User: A tryptophan sits in the site on this target, a bacterial MAE-28990/MAE-18760-like HEPN domain-containing protein. How does this 74-residue minibinder meet it?
Target: MEELKRLEELTEMDEKHRLVGAICGAVPSLERMHDVLSKERLNGQVPEVIRNQFNVARNMALYTYYFYALAPEVNLKTYTLIEHALKLKTKPEKHMMLARLLRAALRNGWISDAGFRHIDNPSQDNEWCKAMLKSIPELRNSQAHGSSMLIGDCIDHISICADFINQLFPDDKSGQ
Starting binder: SERRRRRLLRRLRRVAKKAMAVLKNGQATEKTTKEILEEYKRIYDETDDEEIKEAVKILSNKLATLSFLYMRPR

Co-folded model of the target and the binder:
């Protein structure tokens, strides 16, 4: 149950971190969160507007230390960033829905399972990317419509977002 | 009561570890995800401890969300 934080609570760790930490054996530290997030970076070839908004998302993720319930908003921002980056890469002449943009990225070979760090055994058939075509639009629509589903891990979303966007704009200048 | 609380927390940690193992090993399906969510629900229903109830809610939502991101076709 979320209430407006009292003034003296604004600089304190959100108690939900203690609750999760009691179960998982580790309470986060701001220093460790900053260290993890500092390693999530976009290629220099990624358009500046996307790189700037990704940094906004990383800062929001850091502030989930103080406000745990901010994490779903970080996740929503990562979905909108992926959509924006796709629009910049595809340059569609008319509006394309996110699901169609994702299919185009897969068809064009811009993304593959091998490009995602969270996938231990990437398939040559891109099984995860094919499943993602459905799951990301559903997650974005669910969150945007005020779903009661609380999402607990925004750092995974930041990491997946970086992997996705970096594949669209590879650093070796081959994608100019 | 404190002994019972500690038993529920250990059970909750075990279920949380199972959930993460299923996701990492590519074994997340509708069936396996549902089974683990039912384990979370049973813990939720067995306690009046508001902190444990909140922890179960957080962890079950994490599984539900990540299963959408990590799930393989059947």

Model: The binder's L69 makes a backbone hydrogen bond to that tryptophan, W128. L69 lies late in helix 3, which runs across the target from L19 and I23, past the M149 to D153 loop, to L139 and D156. The binder's helix 1 also leans on I23. All structures and binding outcomes here are computed, not measured.

User: What happens in the first round, with I58M and R72Y?

Model: The pair leaves predicted binding about the same. In helix 3, methionine keeps isoleucine's contacts with the target's K16, V20 and Y68 and adds L150, while position 72, in the tail loop, only grazes the target either way. The binder's L69 loses the target's L139, perhaps offsetting any gain. Neither mutation is kept.

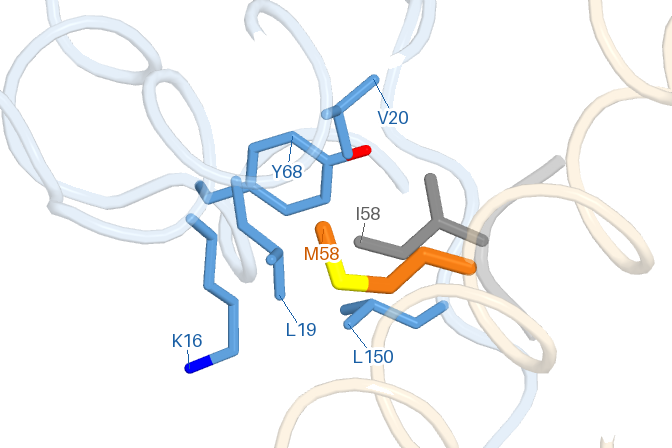
I58M beside the target's K16, V20, Y68 and L150, with the old side chain gray, the new one orange and target residues blue. Each close-up shows one of several predicted models, with close polar atoms joined by dashes; a bond that most other predictions lack is treated as absent in the text.

User: And E54S with M71N?

Model: These come out level in the prediction, so the starting design stays. Serine in helix 3 gives up most of glutamate's packing on the target's L19, and position 71 remains at the fringe near the target's A131. Neither original side chain seems to contribute much in this design.

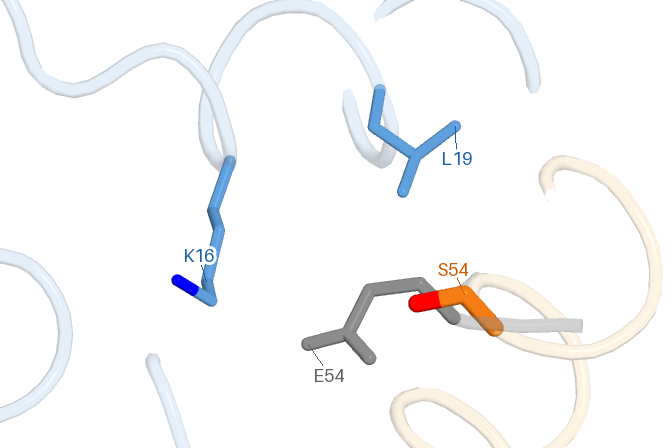
E54S with the target's K16 and L19.

User: What about L59I and Y70E?

Model: This variant is a poorer predicted binder and is dropped. It has no reliable pose, so its contacts are unknown. Previously, L59 rested on the target's I23, and Y70 lay against H118 and hydrogen-bonded to D156. Glutamate might be repelled by that aspartate, but the altered branching at 59 could also matter.

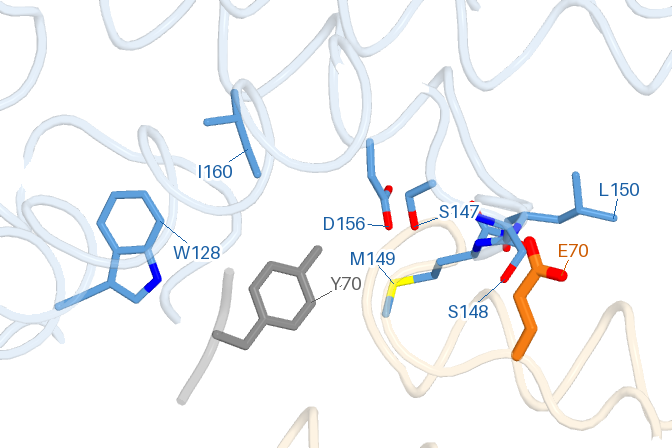
Y70E laid onto the earlier design's pose, with the target's W128, D156 and I160.

User: What does F68M do by itself?

Model: It is predicted to stabilize the complex and gives the best design so far. Late in helix 3, methionine keeps the backbone hydrogen bond to the target's S135 and the packing on L139, and also reaches E138. A flexible chain may follow this surface better than a rigid ring. Farther away, the binder's E54 gains a salt bridge with the target's K16.

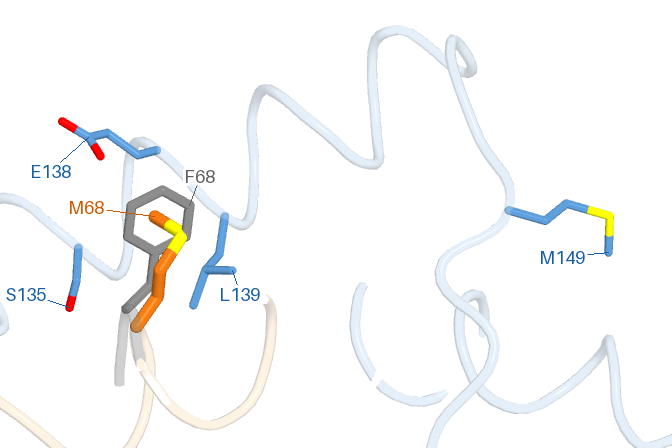
F68M among the target's S135, E138, L139 and M149.

User: With M68 in place, how does R72I fare?

Model: It makes no real difference in the prediction and is not kept. Arginine only brushes the target's W128 and A131, and isoleucine finds no lasting contact. The binder's M71 settles against the target's W128, M132 and S135, without evident benefit.

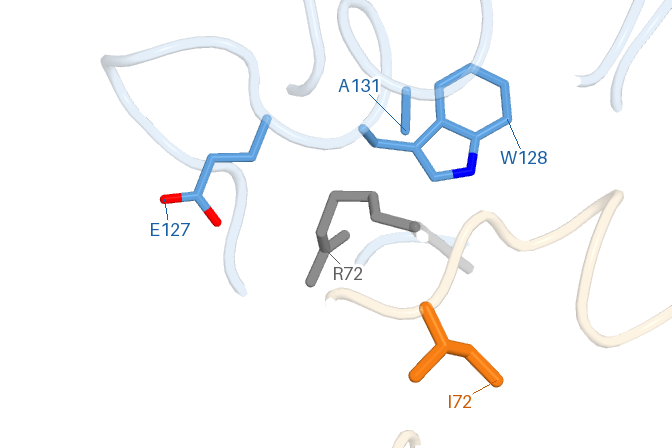
R72I near the target's E127, W128 and A131.

User: And K62T, in the middle of helix 3?

Model: It comes out ahead in the prediction and is carried forward. The lysine forms a salt bridge with the target's D153 in the starting design, but by now only skims I151 and D153. Threonine sits against the target's G152 and hydrogen-bonds to its backbone, while the binder's N61 regains a hydrogen bond to the backbone of the target's L150. A short polar side chain probably lets the helix nestle against this loop.

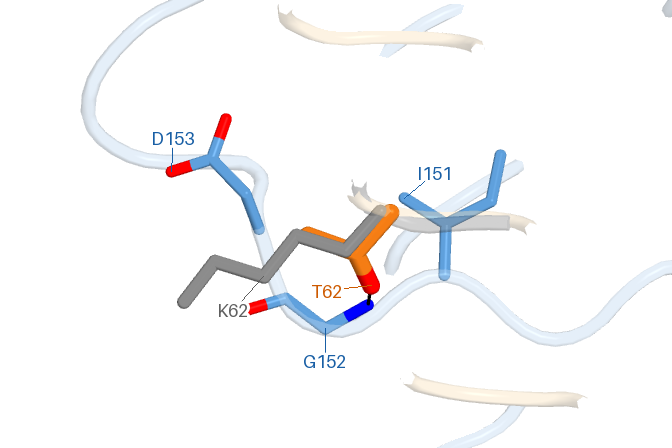
K62T beside the target's I151, G152 and D153.

User: What comes of T65V with P73K?

Model: The result is a better predicted binder, and both mutations stay. Valine, a nonpolar counterpart of threonine, keeps the target's I151 and adds L139, a plausible fit for two greasy neighbors. In the tail, lysine gives up proline's packing on the target's E127 and hardly meets A131. The binder's R72 gains a hydrogen bond to the backbone of the target's N121, while M68 stops packing on S135. Either mutation could be responsible.

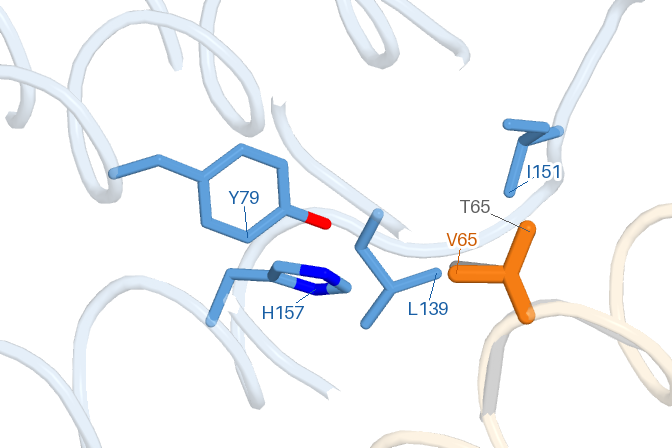
T65V with the target's Y79, L139, I151 and H157.

User: Does E51D change anything?

Model: Predicted binding is essentially unchanged, and the mutation is set aside. Aspartate, early in helix 3, lies against the target's L19, which glutamate only grazes. The binder's R72 also pairs with the target's E127, but these additions bring no clear advantage.

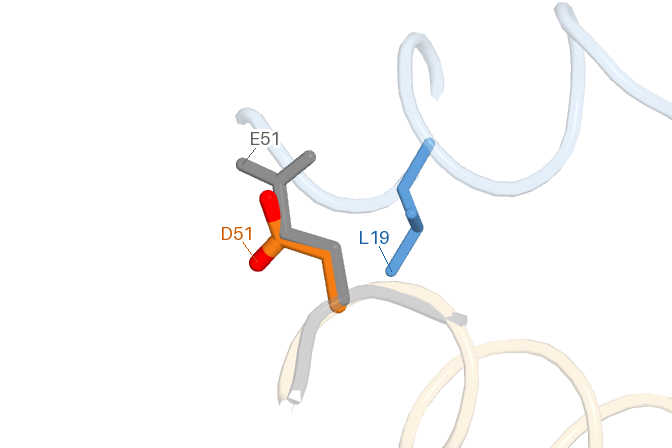
E51D next to the target's L19.

User: How about I58L?

Model: It ties with the best design so far in the prediction, so isoleucine stays. Leucine keeps the target's V20, Y68 and L150 and adds K16. The binder's L69 gains contact with the target's D156, while T62 loses its hydrogen bond to G152. This largely hydrophobic patch appears to accept either shape.

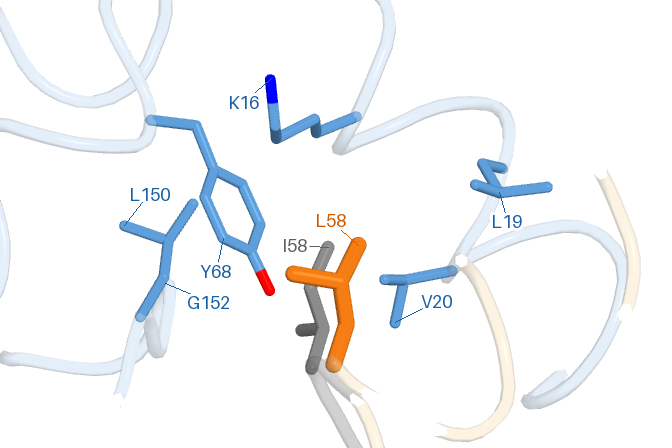
I58L among the target's K16, V20, Y68 and L150.

User: What if E51K and Y70K go in together?

Model: They are predicted to stabilize the complex, and both join the best design so far. Position 51 hardly touches the target's L19 with either charge. At 70, lysine keeps tyrosine's packing on the target's H118 and D156 and replaces the hydrogen bond to D156 with a salt bridge. The binder's L69 also meets D156, and R72 pairs with the target's E127. Complementary charge at 70 is the likelier explanation, though it is not isolated.

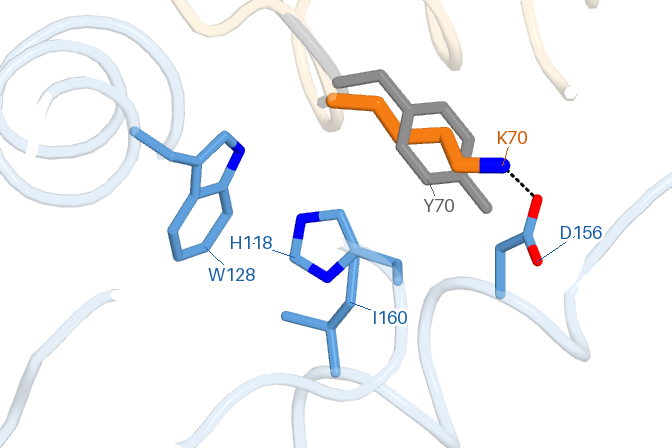
Y70K with the target's H118, W128, D156 and I160.

User: And A55G with K73P?

Model: That pair comes out behind in the prediction and is discarded. Glycine loses alanine's packing on the target's L19 and tends to loosen a helix. Proline lies against the target's E127 and A131, where lysine has little contact, but the binder's R72 loses both its E127 salt bridge and its packing on W128. The cost could arise at either position.

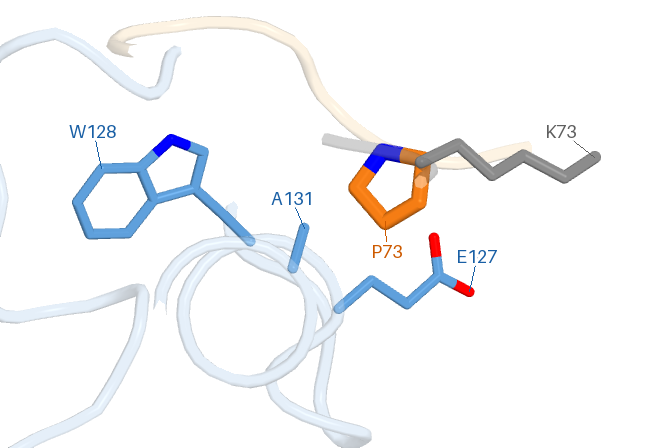
K73P near the target's E127, W128 and A131.

User: What do V65N and K70Q do?

Model: They make a much poorer predicted binder, so neither stays. Asparagine still touches the target's I151, but puts a polar amide in hydrophobic surroundings. Glutamine keeps the target's H118 and loses D156, salt bridge included. The binder's L69 also leaves D156, and R72 parts from the target's E127. Both mutations plausibly hurt.

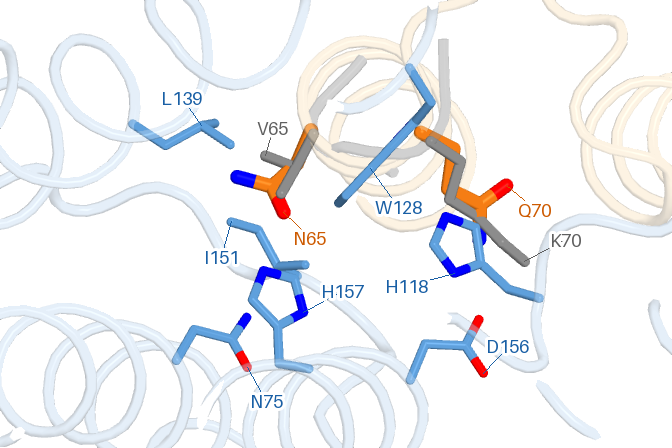
V65N and K70Q with the target's H118, L139, I151 and D156.

User: How does E54Y combined with I58L turn out?

Model: It falls far behind in the prediction and is not kept. Tyrosine rests on the target's K16 and L19 but cannot form glutamate's salt bridge with K16. Leucine holds the target's Y68 and L150 while losing V20 and I151, and the binder's T62 and R72 lose their bonds to G152 and E127. I58L alone is neutral in an earlier design, which points toward tyrosine or the combination. Since E54S is tolerated before the salt bridge appears, bulk may matter as well as charge.

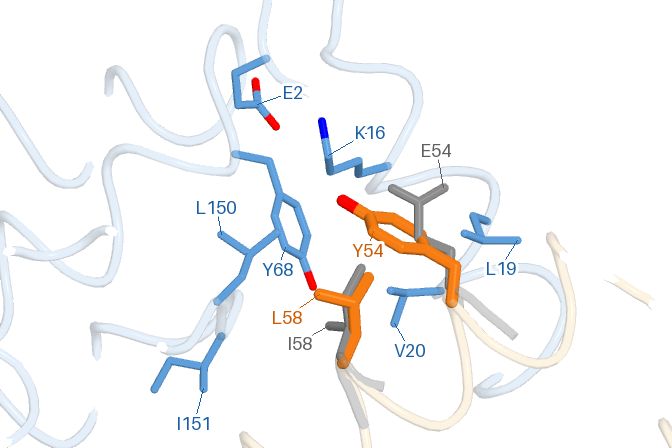
E54Y and I58L with the target's K16, L19, V20, Y68 and L150.

User: What about V65Y alone?

Model: It is predicted to destabilize the complex, so valine stays. Tyrosine touches the target's L139 and I151, whereas valine here touches only I151. However, the binder's M68 trades packing on the target's E138 for S135, and L69 loses D156. The large ring probably nudges its neighbors out of place.

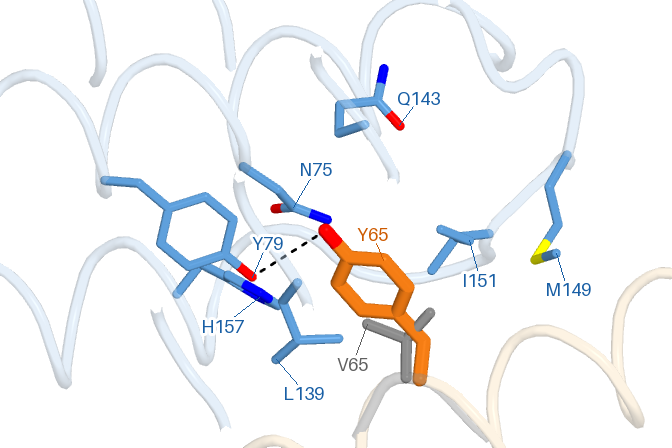
V65Y among the target's Y79, L139, M149 and I151.

User: And A55F with L66V?

Model: The variant is a far poorer predicted binder and is dropped. Phenylalanine adds the target's I23 to alanine's contact with L19, but the binder's E54 loses L19 and L59 loses I23, which suggests crowding. Valine at 66 still rests on the target's D153, although it suits a helix less well than leucine. Their shares of the loss cannot be separated.

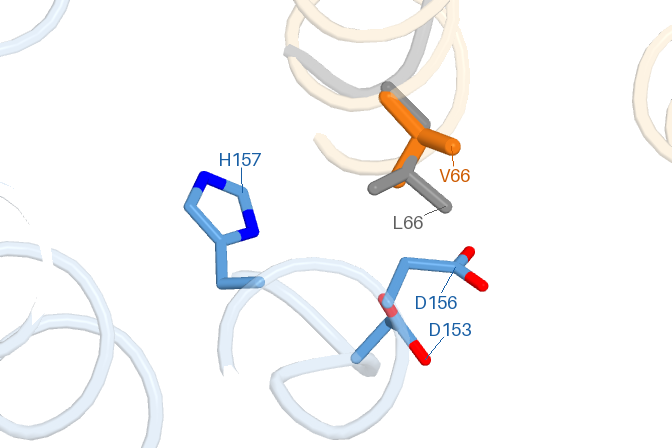
L66V with the target's D153, D156 and H157.

User: Which design is best overall?

Model: The one carrying E51K, K62T, T65V, F68M, Y70K and P73K. It is a far better predicted binder than the start, and its interface is modelled with confidence.
Final binder: SERRRRRLLRRLRRVAKKAMAVLKNGQATEKTTKEILEEYKRIYDETDDEKIKEAVKILSNTLAVLSMLKMRKR

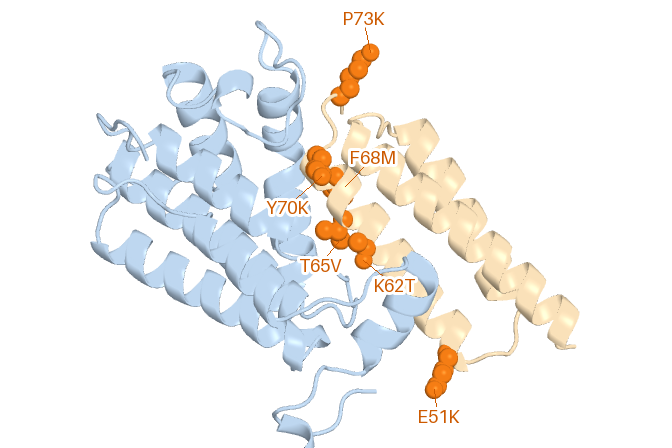
The whole final complex, with the target pale blue, the binder pale orange and side chains that differ from the start as orange spheres.

User: So what does this target want from a binder?

Model: The predictions favor a helix with nonpolar side chains on the target's hydrophobic patches and matching charges alongside. The binder's L12, A55, I58 and L59 cover the target's L19, V20, I23 and Y68, with leucine also tolerated at 58 as a lone change. Short polar side chains, the binder's N61 and T62, hydrogen-bond to the target backbone at L150 and G152. Farther along, compact V65, flexible M68 and L69 cover the target's I151, L139 and H157.

The final design pairs its E54, K70 and R72 with the target's K16, D156 and E127, though the evidence for lysine at 70 comes from paired mutations, and 72 is replaceable in earlier designs.

The clearest thing to avoid is a bulky ring at binder position 65. With less certainty, because each comes with a second mutation, the predictions disfavor rings at 54 and 55, glycine at 55, asparagine at 65, and glutamate or glutamine at 70. An added contact seems to offer little when it displaces those around it.